Mutations in a minibinder designed against a phosphoglycolate phosphatase

A lone lysine stands out in an otherwise largely acidic and hydrophobic patch on the target, a phosphoglycolate phosphatase from the unclassified candidate division NC10. Its helix, together with nearby strands, loops and helices, forms the site for a 64-residue minibinder. None of these binders has been made or assayed, and all structures and outcomes are computed.

Target sequence: MIISVRRSGGSRHIDLLIFDLDGTLADTRADLTAAVNHTLEKLALPPLSMEQVCRYVGDGLETLLSRALGLQHGDLVDNAVRLFRDYYGLHLLDRTRLYPGVRETLEHFRGKRKAIVTNKPLAFSERILAGLEIESHFEVILGGDSTVQRKPHPEPALKVLTLTGVDPRLAAMVGDSPADIEMARQAGLYSVGVTYGLRSAEEVRAAGPDLLLESLPELRHHLR

Starting binder sequence: MRRVRVRPVRRTRAEVRANREGWELFERLIADDSPEARRELAEAIGRIADPDIRRYLRRMLARR

Predicted structure:
């Protein structure tokens, strides 16, 4: 652990909000599931349920597909990645929408600096942010290919802190997966877990965030 | 506010390996204040691929 952050009571002063994309700002489950199942079909493999796919998201595209393929088909990962990218690149905004209250929450915090850290490839992430018309809120956008190490490693968070110059004690990470919470812990950020995303509420709670929210607008009551 | 664009990085196996090793060494030594650990931390930081992060960590350690 590089930096340890001591918890304070009451509302917390934060200058920089760092958000995950999938399962935090954007409900990408339907389009991700469609792209996974298109990929599996092309490889002559049976489809997965949306619930199964949601459990695999958050740790990067290669990991998503490795999990979807299973141990016996690990040699197909590179081909699966290629097939997925081709399909998802054409369909990433078919059903993808912001979660309720996200747009209003970003607007409420217009006076705070904001960034994206996602394990999703940068190109897809930028297209989703632009298509959902929220890209202008974010000073820095890091995809899974923007740093050598990805979440849960602290490197992406440290990159954002370096680019913005913000003290880690004045930054918060907001996410719906254990990778977000662990990255925040390792980088010394305040951690906010949300329960409404792609990973289960139980999984997020078990990761031990500093704050746990059932909706993003609730954040307005906890930050100064 | 001016948006900062960060381009994707190249990821050779050697670069990934060196970066991981630098971080592992850094994490082992960060709590050790001995002169020996400080010298080894400089080496660990040098293995980290991102130059902005190297500068940040060097600055952090200089303040100890």
């Amino acid at each position: 652990m590089i930096i340890s952050v001591r918890r304070s009571g009451g509302s917390r002063h934060i200058d920089l909000l760092i958000f995950d994309l999938d399962g935090t700002l954007a409900d990408t489950r339907a389009d991700l599931t469609a792209a996974v199942n298109h990929t599996l079909e092309k490889l002559a493999l049976p489809p997965l349920s949306m619930e199964q796919v949601c459990r695999y998201v958050g740790d990067g595209l290669e990991t998503l597909l490795s999990r979807a393929l299973g141990l016996q088909h690990g040699d197909l990962v590179d081909n699966a990645v290629r097939l997925f990218r081709d399909y998802y690149g054409l369909h990433l905004l078919d059903r993808t929408r912001l979660y309720p209250g996200v747009r209003e929450t970003l607007e409420h915090f217009r006076g705070k600096r904001k960034a994206i850290v996602t394990n999703k490839p940068l190109a897809f992430s930028e297209r989703i942010l632009a298509g959902l018309e929220i890209e202008s809120h974010f000073e820095v956008i890091l995809g899974g290919d923007s740093t050598v190490q990805r979440k849960p490693h602290p490197e992406p968070a440290l990159k954002v802190l370096t680019l913005t110059g913000v003290d880690p004690r004045l930054a918060a990470m907001v996410g719906d997966s254990p990778a977000d919470i662990e990255m925040a812990r390792q980088a010394g950020l305040y951690s906010v877990g949300v329960t409404y995303g792609l990973r289960s509420a139980e999984e997020v709670r078990a990761a031990g965030p500093d704050l746990l929210l059932e909706s993003l607008p609730e954040l307005r009551h906890h930050l100064r | 506010m001016r948006r900062v664009r960060v381009r994707p990085v190249r990821r050779t196996r050697a670069e990934v390996r060196a970066n991981r090793e630098g971080w592992e060494l850094f994490e082992r030594l960060i709590a050790d204040d001995s002169p020996e650990a400080r010298r080894e931390l400089a080496e660990a930081i040098g293995r980290i691929a991102d130059p902005d992060i190297r500068r940040y960590l060097r600055r952090m350690l200089a303040r100890r």

Below, residues numbered above 100 belong to the target, and all others to the binder. The lysine is K159, which forms salt bridges with binder D50 and D52. The binder's N-terminal loop runs along the target, making backbone hydrogen bonds from V4 to E139 and from V9 to D145. In helix 1, V16 and N19 rest against V148, and W23 lies on H153 and L158 while hydrogen bonding to E155. Helix 3 adds I53 and Y56 around L158. Each mutant is built from the running best and compared with it, beginning with the starting design.

The first mutant carries R11G, and its computed binding goes down sharply. R11, in the loop leading to helix 1, lies against V148 and hydrogen bonds to the backbone of G144, T147 and V148. Glycine keeps no lasting contact. Losing these anchors and adding flexibility probably outweighs any relief from removing a positive charge near target R150. The starting design remains the running best.

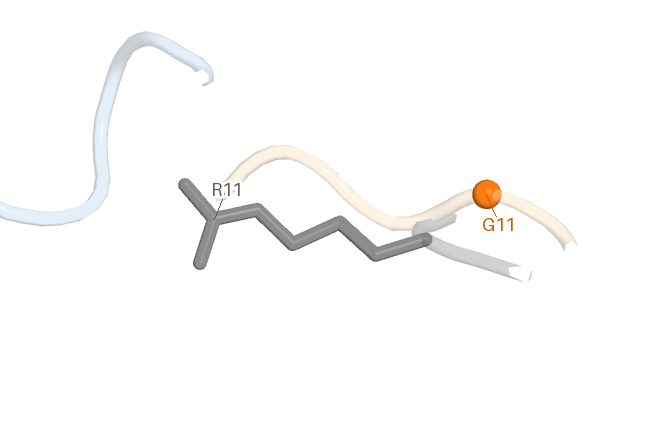
R11G, with the old binder laid onto the new pose and no target residue near enough to draw; in close-ups the old side chain is gray, the new one orange and target residues blue. Only one of the repeated predictions is pictured each time, with dashes for its possible hydrogen bonds; a bond that most other predictions lack is treated as absent in the text.

R3Q, near the N terminus, is expected to be a much weaker binder. The arginine rests on S136, whereas the glutamine hydrogen bonds to the backbone of E135 and F138. Nearby, V4 gains a backbone hydrogen bond with I141, R5 meets I141 and V6 meets S146. These apparent gains do not explain the result, and the mutation is dropped.

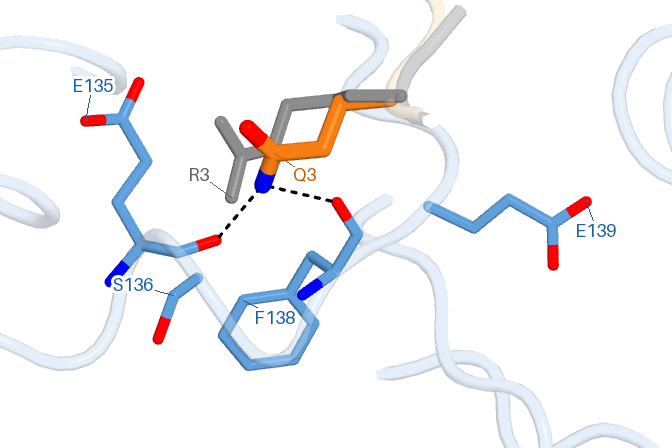
R3Q with target E135, S136, F138 and E139.

With R20N, in helix 1, predicted binding is improved. The long arginine only grazes Q149, while the shorter asparagine hydrogen bonds to it, so a compact amide seems well matched to this neutral, polar neighbor. Elsewhere, V4 leaves L163, P8 leaves L122 and N19 loses its hydrogen bond to E155. The N-terminal loop gains the same I141 and S146 contacts as in R3Q, so these alone are unlikely to account for the improvement. This mutant becomes the running best.

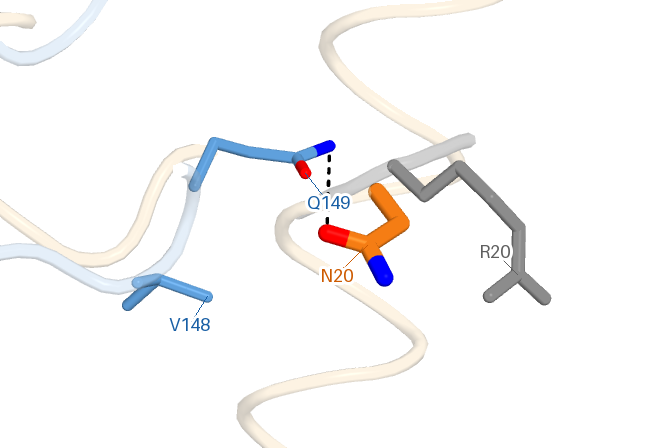
R20N with target V148 and Q149.

R5M outperforms the running best in silico. Before the mutation, this loop arginine forms salt bridges with E126 and E135, hydrogen bonds to the F138 backbone and lies against E126 and I141. Methionine gives up the polar interactions and nestles among E126, E135 and I141, while R3 picks up contacts with E135. Despite the two acids, the spot appears to reward nonpolar contact with I141 and the glutamates' carbon chains. Exposed salt bridges often contribute little, because charged groups must shed water to form them. R5M is carried forward with R20N.

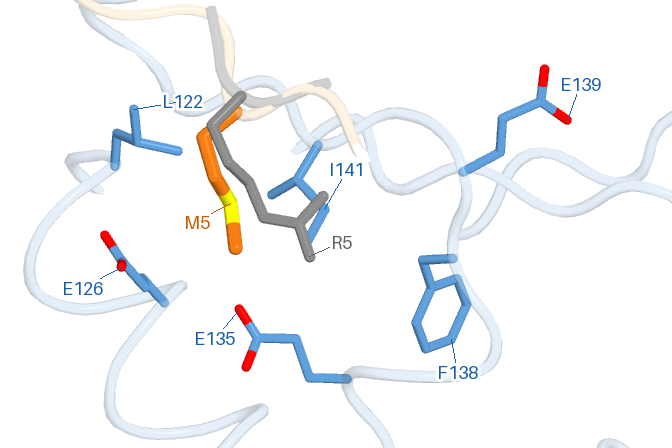
R5M with target L122, E126, E135 and I141.

R7Q leaves predicted binding essentially unchanged. The loop arginine's salt bridge with E126 disappears, and the glutamine only brushes L122 and S146. That ion pair therefore seems dispensable. The running best keeps R7.

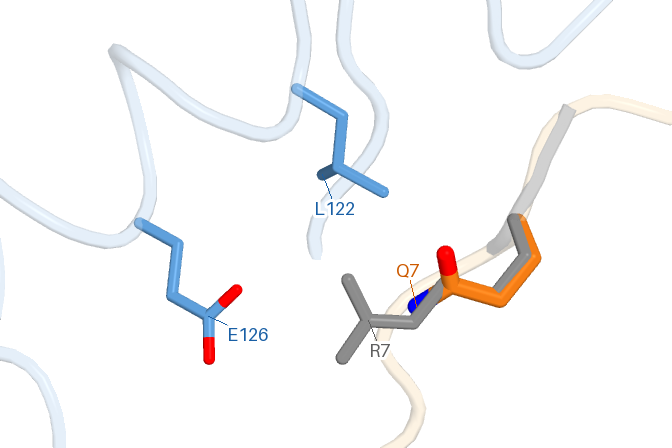
R7Q with target L122 and E126.

The triple mutant M5R, V6E and N19F is far inferior by the score. No reliable binding pose emerges, so only the old contacts can be described. M5R reverses the earlier gain, and N19F puts a large ring where a small amide meets V148. V6 lies against L142 and S146 and hydrogen bonds through its backbone to I141 and S146; a carboxylate could be costly beside the leucine. The individual effects cannot be separated, and none of the three is kept.

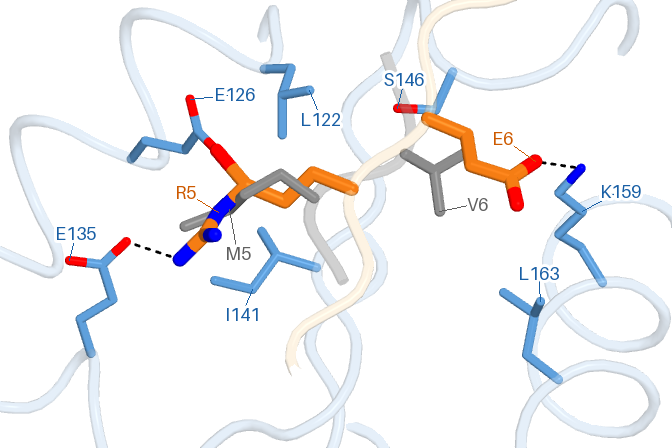
V6E and M5R with target L122, E126, E135, I141, S146 and K159.

Combining P8A, V16I and N19T reduces predicted binding. Each new residue keeps its predecessor's partner, with A8 on D145 and both I16 and T19 on V148. However, M1 loses contact with F138 and E139, R3 loses its hydrogen bond to the E135 backbone, and D50 comes close to the like-charged E155. Small changes in shape may shift the binder's seating, although no one mutation can be held responsible. The running best stands.

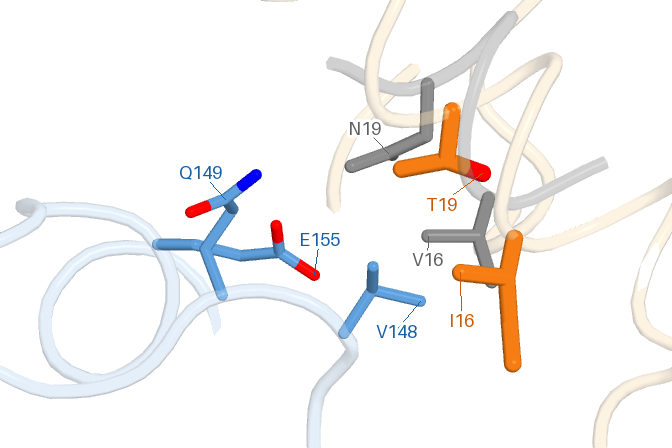
N19T and V16I with target V148, Q149 and E155.

A mutant with R7Y, W23T and L57I underperforms by a wide margin in silico. Its placement on the target is uncertain. In the running best, R7 pairs with E126, L57 in helix 3 scarcely reaches L158, and W23 covers H153, E155 and L158 while hydrogen bonding to E155. Threonine cannot span the surface of an indole, which makes W23T the likeliest cause, though it is not tested alone. The set is discarded.

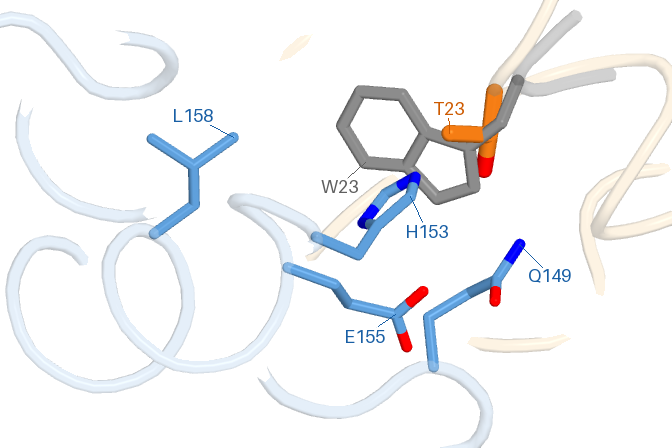
W23T, laid onto the earlier design's pose, with target Q149, H153, E155 and L158.

For V4Y, R7N and N19Y together, computed binding falls steeply. Again the model finds no dependable pose. V4 had made backbone hydrogen bonds with E139 and I141, R7 the salt bridge with E126, and N19 a contact with V148. Since R7Q is tolerated, suspicion falls more on the tyrosines, which might disturb the backbone pairing or crowd V148. All three are set aside.

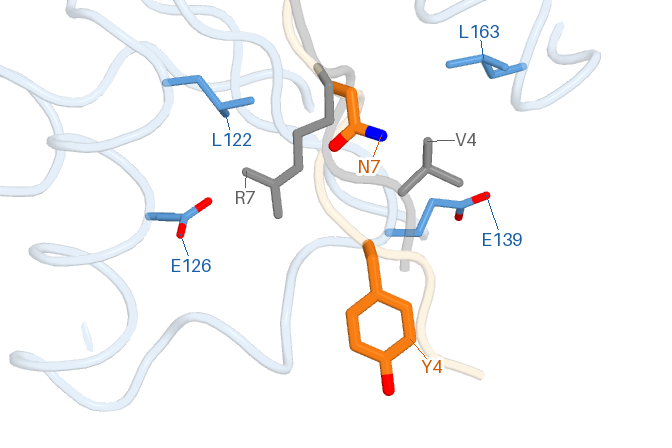
V4Y and R7N with target L122, E126, E139 and L163.

M5K, V6Y and P8R give a design that is expected to bind far more weakly. K5 holds none of the methionine's contacts with E126, E135 and I141. Y6 still touches L142 and S146 and reaches K159, but lacks the backbone hydrogen bonds that V6 makes. R8 rests on D145 as the proline does, and M1 and R3 lose contacts. The N-terminal loop seems to loosen as a whole, and the running best is retained.

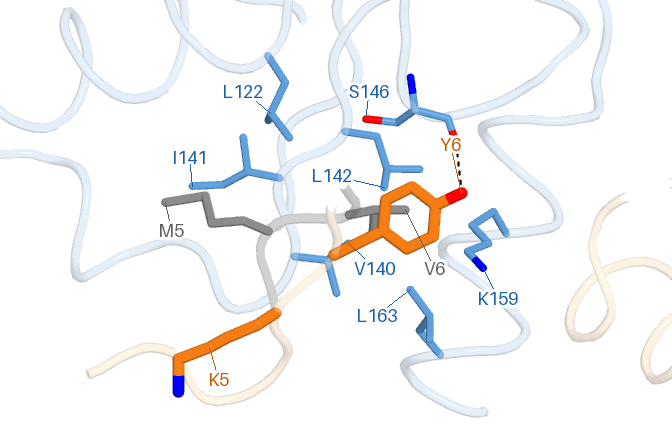
V6Y and M5K with target L122, I141, L142, S146 and K159.

The combination R3D, M5Y and R7Q is superior by the score. Y5 keeps the methionine's three partners, extends to L122 and hydrogen bonds to E135. D3 gives up the arginine's hold on E135, and Q7 again loses the E126 salt bridge. V4 now lies against E139 and I141 but loses its backbone hydrogen bond with E139, and M1 lets go. Tyrosine plausibly suits this mixed surface, offering a ring to the nonpolar groups and a hydroxyl to the acid. R7Q was neutral alone, but the effects of M5Y and R3D are not separated. All three enter the running best.

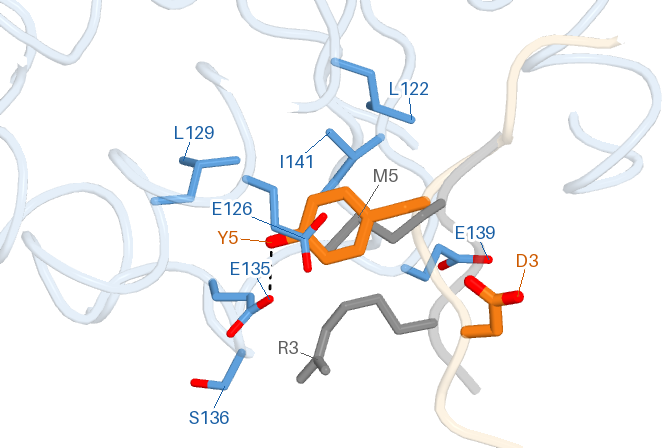
M5Y and R3D with target L122, E126, E135, S136 and I141.

Predicted binding is greatly reduced by Y5R, R11F and V16I. F11 and I16 both touch V148, as R11 and V16 do in the running best. The visible loss is at position 5, where arginine makes no persistent contact in place of the tyrosine's packing and hydrogen bond. This agrees with a preference for an uncharged residue there, although the other mutations may contribute. None is adopted.

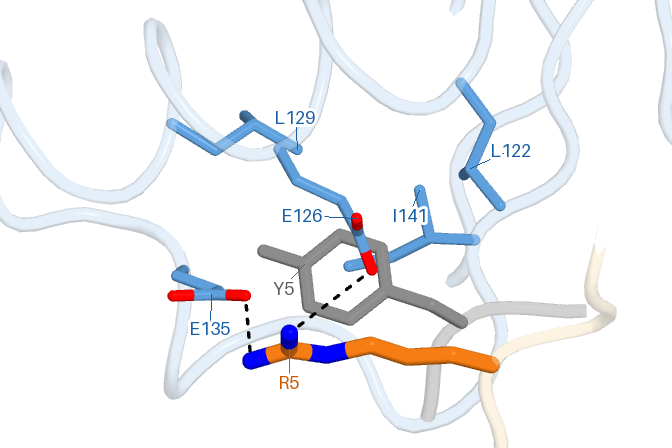
Y5R with target L122, E126, L129, E135 and I141.

The mutant bearing V4H, P8A and N19T is strongly inferior by the score. It has no well-defined pose from which to read new contacts. Histidine replaces a valine that sits against E139 and I141 and pairs with the I141 backbone, while the other mutations alter the contacts with D145 and V148. Any of them could be responsible, and the running best does not change.

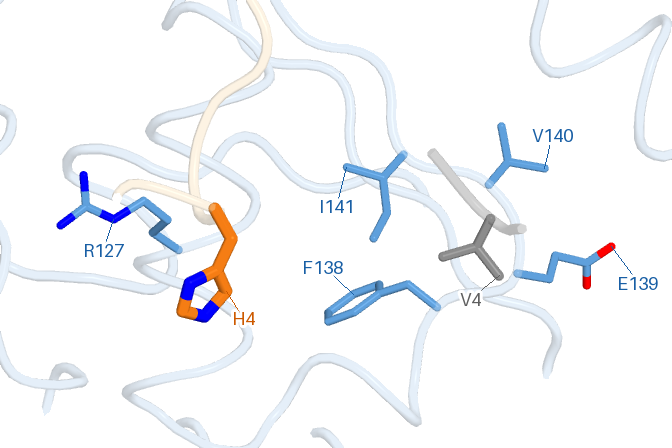
V4H, laid onto the earlier design's pose, with target F138, E139, V140 and I141.

N19T on its own sends computed binding far down. The asparagine's contact with V148 gives way to a complex that cannot be modelled with confidence, so this mutation could suffice to explain the preceding result. Threonine's branched side chain is less favorable in a helix and may fit poorly here. Yet T19 does rest on V148 in the earlier mutant with P8A and V16I, so its effect seems to depend on context. N19 stays.

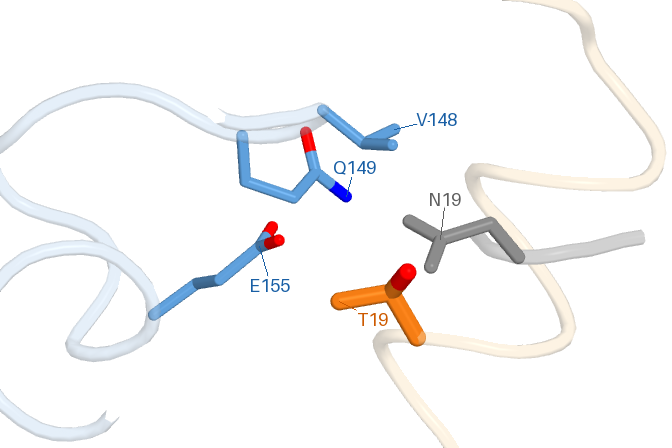
N19T with target V148, Q149 and E155.

Y5K underperforms markedly in silico. Lysine forms a salt bridge with E135 but gives up the tyrosine's packing against L122, E126, E135 and I141, and V4 loses its packing on E139 and I141. This single mutation supports the inference that covering the patch matters more than complementing its charge. Y5 is retained.

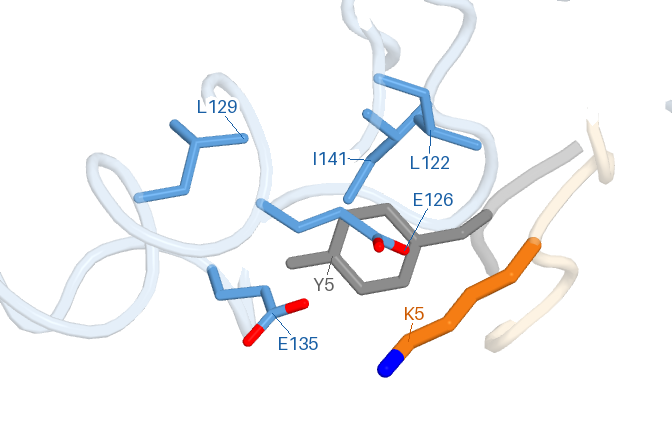
Y5K with target L122, E126, L129, E135 and I141.

The best design overall carries R3D, R5Y, R7Q and R20N relative to the start. It is expected to be a much stronger binder than the starting design, and its interface is modelled with confidence.

Final binder sequence: MRDVYVQPVRRTRAEVRANNEGWELFERLIADDSPEARRELAEAIGRIADPDIRRYLRRMLARR

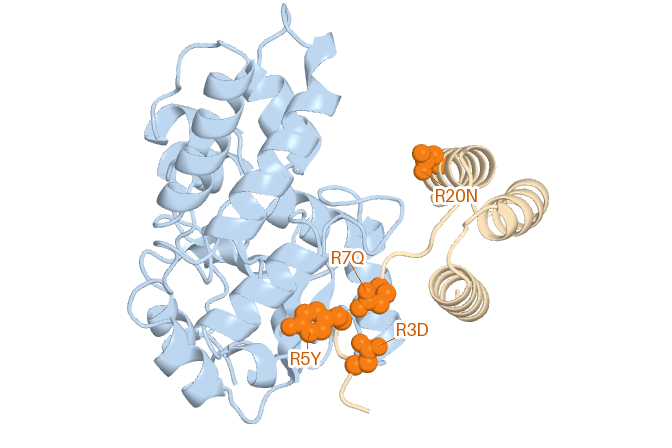
The final complex, with the target pale blue, the binder pale orange and side chains that differ from the start as orange spheres.

On this target, the predictions favor a large, uncharged residue at binder position 5, with tyrosine covering L122, E126, E135 and I141 in the best design. They favor the flanking V4 and V6, whose backbones pair with I141, although replacements for these are tested only in combination. Around V148 and Q149, they favor keeping R11 and V16 and having asparagine at both 19 and 20. W23 on H153, E155 and L158 is also worth preserving. The E27 hydrogen bond to H153, the D50 and D52 salt bridges with K159, and the hydrophobic contacts of I53 and Y56 complete the modelled interface but are not probed by mutation.

The predictions disfavor lysine or arginine at position 5, glycine at 11, threonine at 19 and, for unclear reasons, glutamine at 3. With less certainty, they argue against bulky residues at 4, 6 and 19, an acid at 6 and a small residue at 23. The salt bridge from position 7 appears optional, and the site's glutamates are not in themselves a reason to add positive charge.